# Mutating a minibinder against the acyl carrier protein of Faecalibaculum rodentium

The target is the acyl carrier protein of Faecalibaculum rodentium.

Target sequence: SRIYSTTAAFYTGLEKQLRDPGIARSCNDGTERNTDMTESIQVLIARHLDVDKAAVTETARLREDLDMDEISSMELGLAISELTGTEVSEEDMDELITVQDVMQFIQRAG

Starting binder: PSEAEYEAFLAKLPDLMRFLRRNRGKLSKAEYNAYVRQFLKENAAAIEEYKRRRALKRKKKKKKKKKKKNN

Predicted starting complex, target first:
Amino acid sequence: SRIYSTTAAFYTGLEKQLRDPGIARSCNDGTERNTDMTESIQVLIARHLDVDKAAVTETARLREDLDMDEISSMELGLAISELTGTEVSEEDMDELITVQDVMQFIQRAG
Amino acid sequence: PSEAEYEAFLAKLPDLMRFLRRNRGKLSKAEYNAYVRQFLKENAAAIEEYKRRRALKRKKKKKKKKKKKNN
């Protein structure tokens, strides 16, 4: 008989949750969506730059105010690529100075 | 990640940045994204440790700022 009662000894690395994209998790409220996109972008930036969401204002500068470095720039660029369905280059990231610049870039790409 | 693994990551980062900047006009956006994805994937554990150490440095800066009010 089988001893595989699926004791599921593979709880190591719980990284597989990346398969569940949380940005569009069936939000059915029919309220205004423009402000949701702005807030979603601010949360995205705060997460990848590891800063307080309150610090992510539209005029905040990514490198100077939010301390973005090479690693966080790469991660943020990939996140923007996945959000917009486009490819974001190093040149694109260099031209994004403020949070507002990121918002405008996403709107134009999306 | 081991200390040797982390140090290897720190050595690779400047090389990647130099390569990307030298090839800025030559790489397609898709190629750039592929290199970045591969680098982040291959060094995920070291990057997590890098972020932890960076966050600790930020906390230490705040602590020194508080102490600097005298002497």

All structures and binding effects described here are computed, and none is measured.

## 1. R24M, Y50H, R54K, R58L

When these mutations enter the starting binder, predicted affinity falls. M24 gives up the salt bridges to target E90 and D94, and H50 loses the hydrogen bond to target D69. K54 still pairs with D69, but neither it nor L58 holds target D67. Removing so many polar partners from an acidic surface probably explains the decline. The starting design remains the current lead.

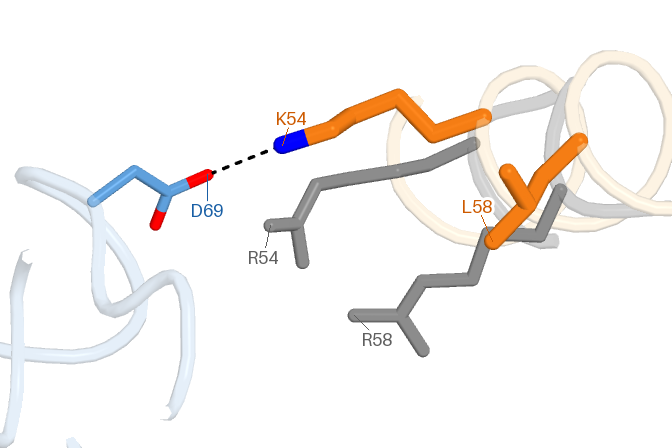
R54K and R58L near target D69, with the old binder laid onto the new pose; in close-ups, old side chains are gray, new ones orange and target residues blue. Throughout, dashed lines are the polar contacts of just the one model drawn; the text follows the consensus of the predictions, so the two can differ.

## 2. D15E, V36I, I47V, R54K

This mutant should bind about as avidly as the current lead, and it is not kept. I36 rests on target M74 and L78 as valine did. K54 keeps a salt bridge to target D69 and a hydrogen bond to the D67 backbone, though it loses the D67 salt bridge. Binder positions 15 and 47 make little or no contact before or after.

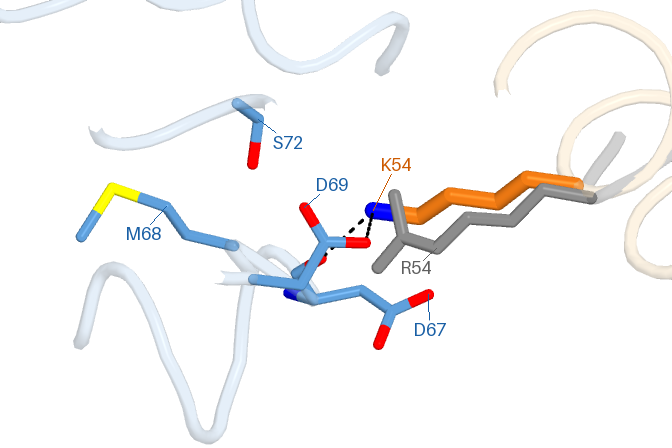
R54K beside target D67, M68, D69 and S72.

## 3. L20K, R37L

Here the mutations leave predicted binding roughly steady, so the lead is unchanged. K20 forms salt bridges with target E70 and E90, where leucine only grazed E90, and L37 takes over the arginine's packing against target L78. Nonpolar contacts with target I71 and M74 are reshuffled. The added charge pairs bring no evident net gain.

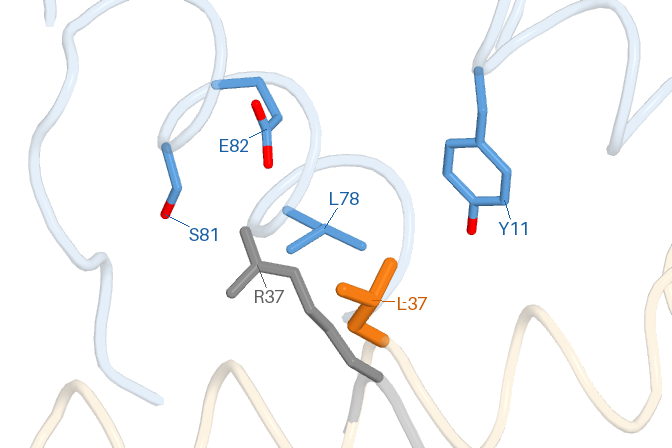
R37L with target Y11, L78, S81 and E82.

## 4. F9H, L13M, F39I, R54L

With these mutations in place, the binder is predicted to bind far more loosely, and they are discarded. On binder helix 1, H9 leaves target I71 and M13 only brushes it, while I39 on helix 2 has no stable contact. L54 cannot reproduce the arginine's salt bridges to target D67 and D69. The pose shifts, plausibly because nonpolar packing and a charged anchor weaken together.

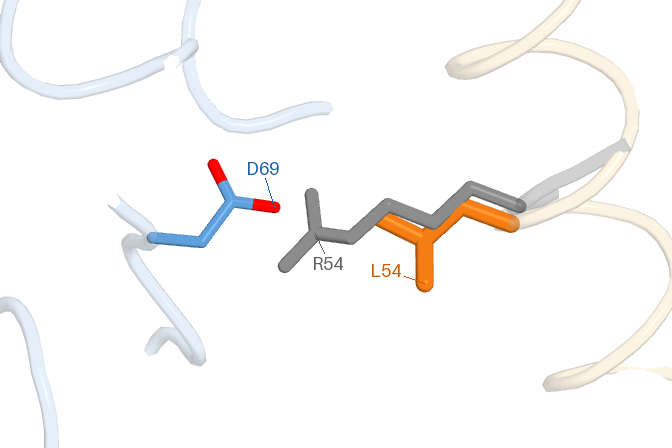
R54L near target D69, with the old binder laid onto the new pose.

## 5. L20D, V36L

This mutant is expected to bind less tightly than the current lead and is dropped. D20 places a carboxylate close to that of target E90, so repulsion is a reasonable suspect. L36 still touches target M74 and L78, but neighboring binder L40 loses M74, and the change in side-chain shape may also matter.

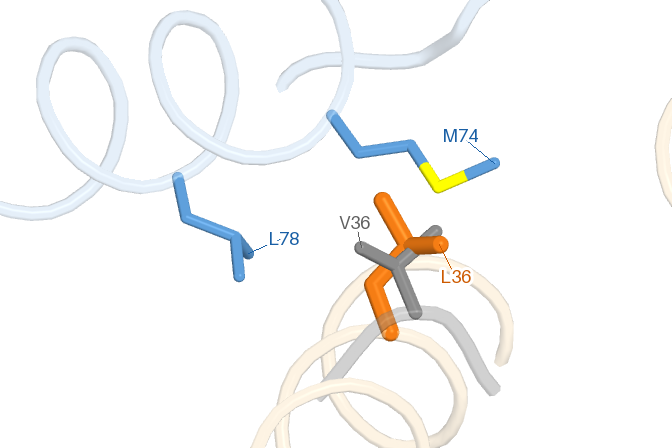
V36L against target M74 and L78.

## 6. L20F, N33S

This pair is likely an improvement, and the mutant becomes the current lead. S33 hydrogen-bonds to target E87, replacing the asparagine's packing and its bond to the target V88 backbone. Binder R37 gains a salt bridge to E87, and binder F39 settles against target M74. F20 itself only skims target M74 and E90, so the benefit may come through these neighbors; neither mutation is tested alone.

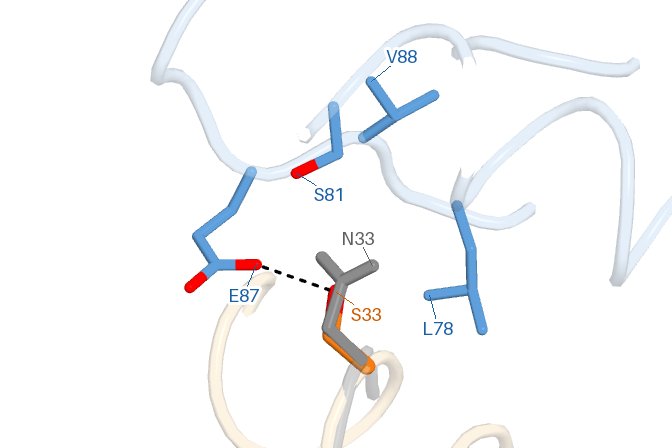
N33S among target L78, S81, E87 and V88.

## 7. K29A, A55R

When both mutations go into the binder, predicted affinity rises, and they are carried forward. A29 still sits against target E87 and S89, although the lysine's salt bridge to target D92 is gone, which suggests that bridge is dispensable. Near the far end of helix 2, R55 reaches target D50, which alanine hardly touched, and adds packing and a salt bridge.

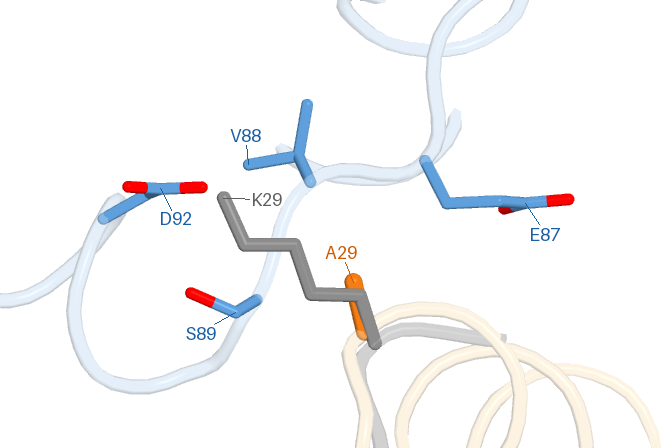
K29A beside target E87, V88, S89 and D92.

## 8. M17Y, R55E

The binder with this pair should bind less avidly than the current lead, which is retained. E55 turns the attraction to target D50 into a meeting of like charges. Y17 keeps target E70 but loses the methionine's contact with target M74, and binder F9, L13 and I47 all come away from target I71. Either the repulsion or the poorer nonpolar fit could be responsible.

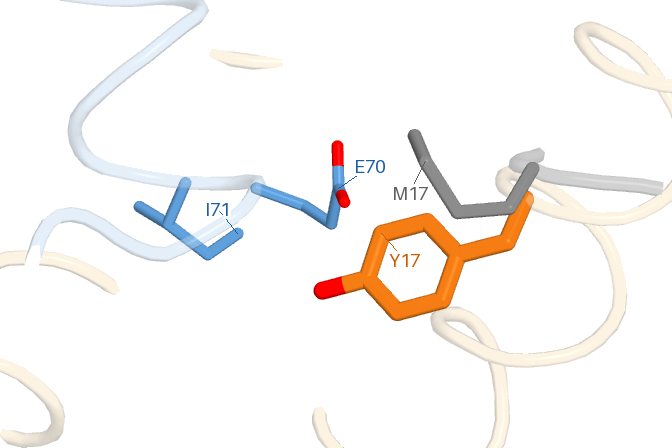
M17Y near target E70 and I71, with the old binder laid onto the new pose.

## 9. F20H, S33T, I47A, Y50L

Here the mutations sharply lower predicted binding and are not kept. T33 lacks the serine's hydrogen bond to target E87, and binder R37 loses its salt bridge there. L50 stays on target I71 but has no hydroxyl to offer target D69, while the small A47 scarcely reaches I71. A new hydrogen bond from H20 to target E90 apparently cannot offset these losses.

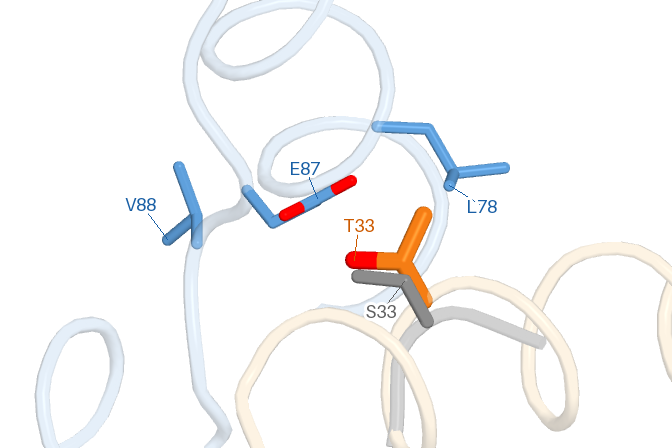
S33T with target L78, E87 and V88.

## 10. K51R, R55V

With these substitutions, the binder is predicted to bind much as before, and the lead stays. V55 touches target D50 without a salt bridge. R51, however, pairs with D50, keeps the lysine's partner, target E75, and hydrogen-bonds to the backbone of target R47. The mutations may compensate for each other, suggesting that D50 can take its positive partner from either position.

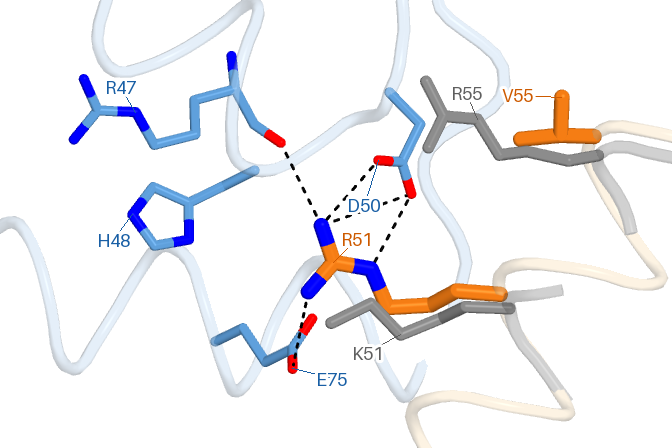
K51R and R55V near target R47, H48, D50 and E75.

## 11. P14A, Y32F, R54K, L56E

This mutant is expected to bind more tightly than the current lead and replaces it. F32 lies on target S89 and E90 as tyrosine did, and K54 preserves the salt bridges to target D67 and D69. Binder L40 regains target M74 as binder L16 loses it. A14 and E56 make no stable target contact. The contacts do not explain the gain, although replacing proline with alanine could steady helix 1.

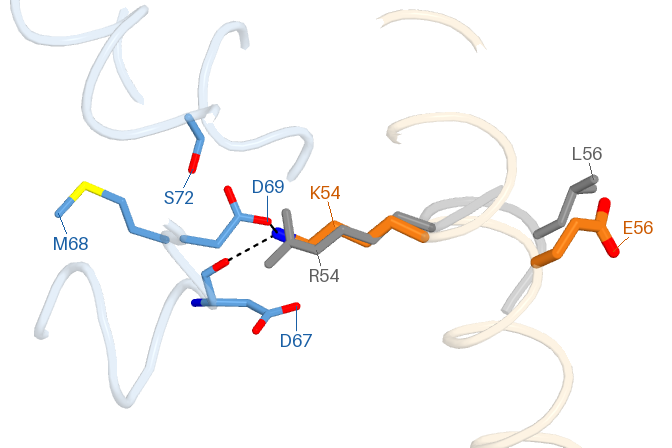
R54K and L56E, shown with target D67, M68, D69 and S72.

## 12. F20I, F32L, R37S, F39M

This set is likely a major setback and is rejected. S37 forfeits the salt bridge to target E87 and most of the contact with target L78. L32 keeps target S89 but not E90, and M39 leaves target M74. I20, like the phenylalanine before it, only grazes E90. Losing the aromatic rings along with a long basic side chain probably leaves the interface poorly filled.

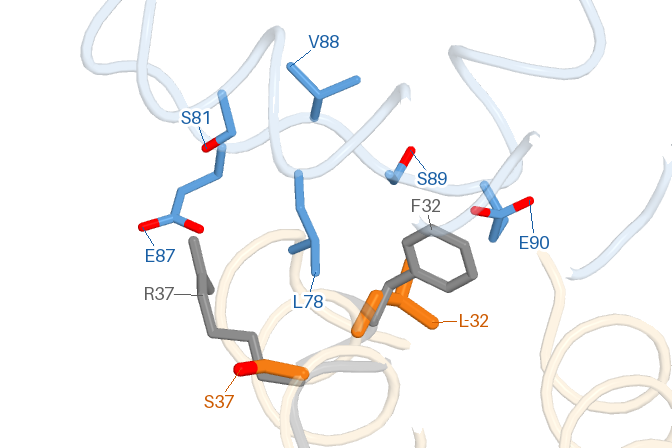
R37S and F32L facing target L78, S81 and E87 through E90.

## 13. F32I, R37K, Y50T, K51F

When these mutations are introduced, predicted affinity falls steeply, and the lead is unchanged. The model cannot place this mutant reliably, so its contacts are unknown. In the lead, the replaced residues engage target S89 and E90 (binder F32), L78 and E87 (binder R37), D69 and I71 (binder Y50), and E75 (binder K51). Disturbing sites along so much of helix 2 may be more than the interface tolerates.

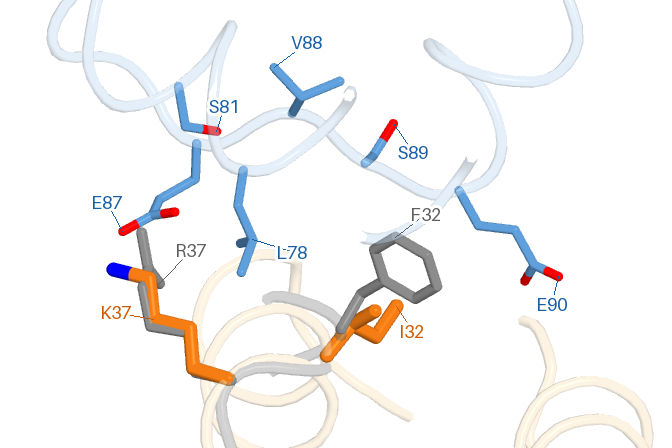
F32I and R37K near target L78, S81 and E87 through E90, with the mutant laid onto the earlier design's pose.

## 14. R24E, F32L, V36K, R37Q

The binder carrying these mutations should bind far less avidly than the current lead, and it is set aside. The charge reversal at binder position 24 removes salt bridges to target E90 and D94. L32 again misses E90, and target E87 loses its bonds to binder positions 33 and 37. K36 does pair with E90, but it puts a charge against nonpolar target M74 and L78, which is probably costly.

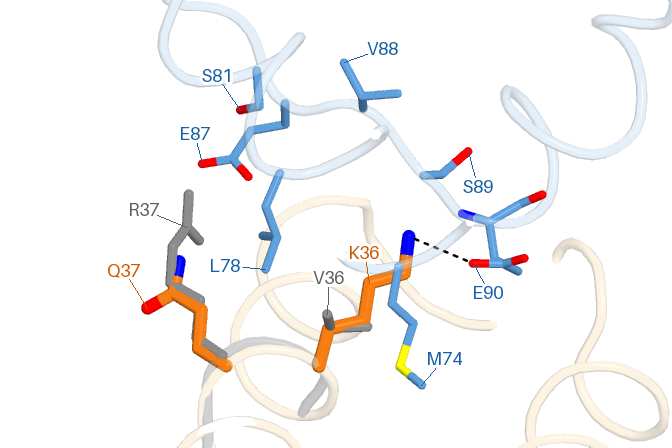
V36K and R37Q with target M74, L78, S81 and E87 through E90.

## 15. L16I, K41E

Here the mutations keep predicted binding about level and are not carried forward. I16 makes the same glancing contact with target M74 as leucine. E41 touches target I3, whereas lysine brushed target S1. Both positions seem peripheral, since even a charge reversal is tolerated, although binder M17 does slip off M74.

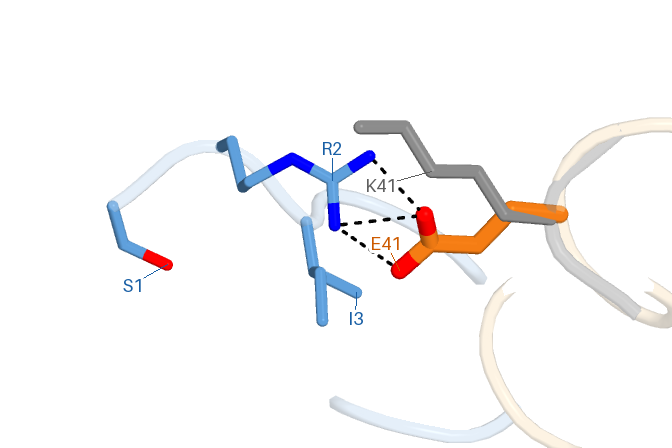
K41E beside target S1, R2 and I3.

## 16. F9I, F32K, K41L, R58K

Once these mutations are made, the binder is predicted to bind much more loosely, so the lead stands. K58 keeps its charge yet loses the arginine's bonds to target D50 and D67, perhaps for lack of reach. K32 trades packing on target S89 and E90 for a salt bridge to target E91. I9 hardly meets target I71, binder L13 and M17 lose their former partners, and L41 makes no lasting contact.

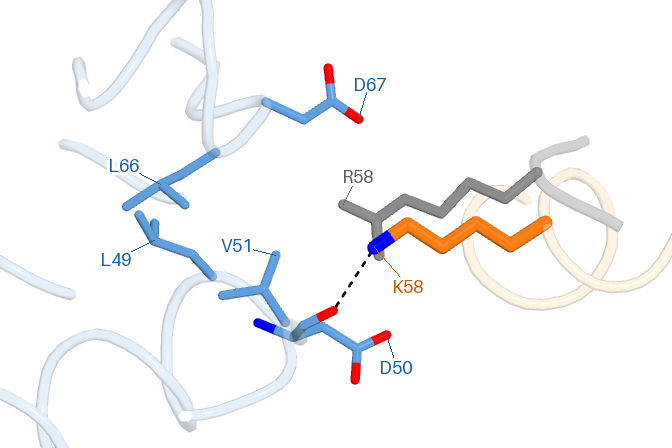
R58K near target L49, D50, V51, L66 and D67.

## 17. F20E, R37Q

This mutant is expected to bind far less tightly than the current lead and is discarded. E20 brings an acid against target E90, echoing L20D. Q37 still packs against target L78 but cannot form a salt bridge with target E87. Nearby, binder G25 loses its backbone hydrogen bond to target E91. Making the binder less positive beside this acidic stretch is a plausible cause.

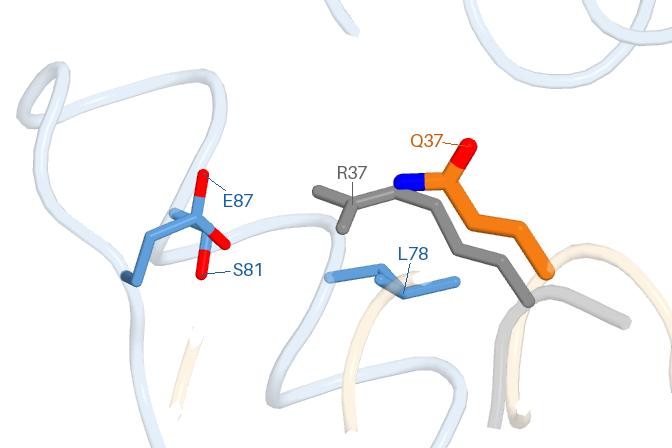
R37Q with target L78, S81 and E87.

## 18. R24Q, G25R

This pair of loop mutations is likely a setback and is not kept. Q24 makes no stable contact, where arginine paired with target E90 and D94. R25 only brushes target E91 and lacks the glycine's backbone hydrogen bond to it. The binder's net charge is unchanged, so the placement of the charge, or the loop shape that glycine permits, appears to matter.

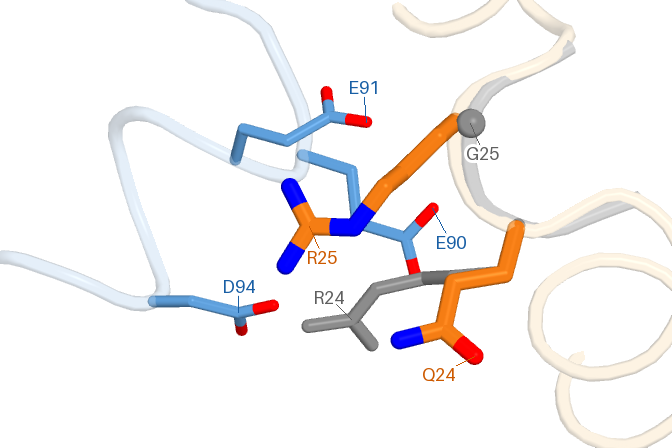
R24Q and G25R near target E90, E91 and D94.

## 19. G25N, A29N, A30R, F32R

When these mutations enter the binder, predicted affinity drops sharply, and they are rejected. N25 loses the backbone hydrogen bond to target E91, and binder R24 releases target D94. N29 bonds to the target E87 backbone but leaves S89. R30 makes only glancing contacts, and R32 lies on target S89 and E90 without forming a salt bridge. The added arginines apparently cannot make up for the disturbed loop and the lost ring.

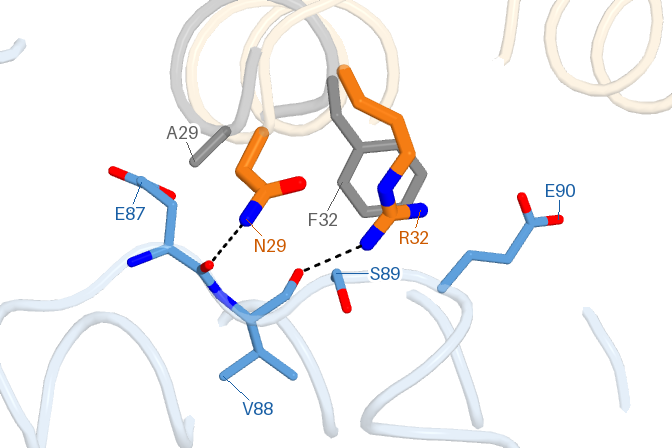
F32R and A29N near target E87 through E90, with the old binder laid onto the new pose.

## The final design

The best design is mutant 11, which carries P14A, L20F, K29A, Y32F, N33S, R54K, A55R and L56E. It is predicted to bind far better than the starting design, and its interface is modelled with confidence.

Final binder: PSEAEYEAFLAKLADLMRFFRRNRGKLSAAEFSAYVRQFLKENAAAIEEYKRRKREKRKKKKKKKKKKKNN

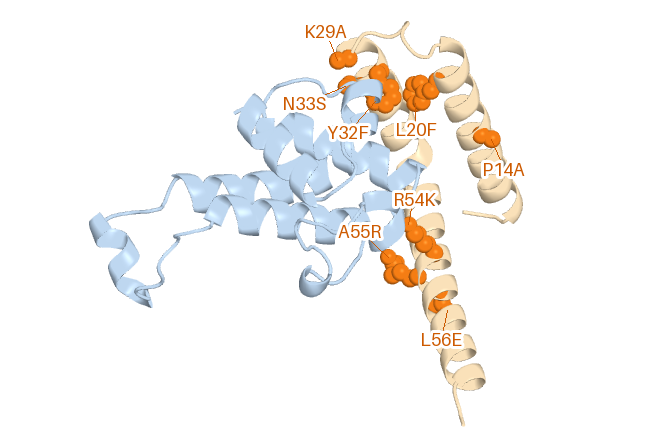
The final complex, with the target in pale blue, the binder in pale orange and side chains that differ from the start as orange spheres.

## What the target wants from a binder

The predictions favor a nonpolar center flanked by well-placed positive charges, though every mutant combines several changes and individual preferences are inferred. At the center, binder F9, L13, M17, V36, F39, L40 and I47 cover target I71, M74 and L78. Binder Y50 suits the border, with a ring for target I71 and a hydroxyl for D69.

On one flank, target D50, D67, D69 and E75 favor basic residues at binder positions 51, 54, 55 and 58. Lysine or arginine serves at 54, and arginine appears preferable at 58. Position 55 can apparently give up its charge if an arginine at 51 reaches D50.

On the other flank, target E87, S89, E90, E91 and D94 favor binder R24 and G25 in the loop, a small residue at 29, an aromatic ring at 32, serine at 33 and arginine at 37. Phenylalanine at binder position 20 accompanies a predicted gain despite little direct contact.

The predictions disfavor acids at binder positions 20, 24 and 55, charges at 32 and 36, and loss of the rings at 9, 32, 39 and 50. A new salt bridge is not enough by itself to raise predicted affinity, and it appears most useful when the surrounding packing survives.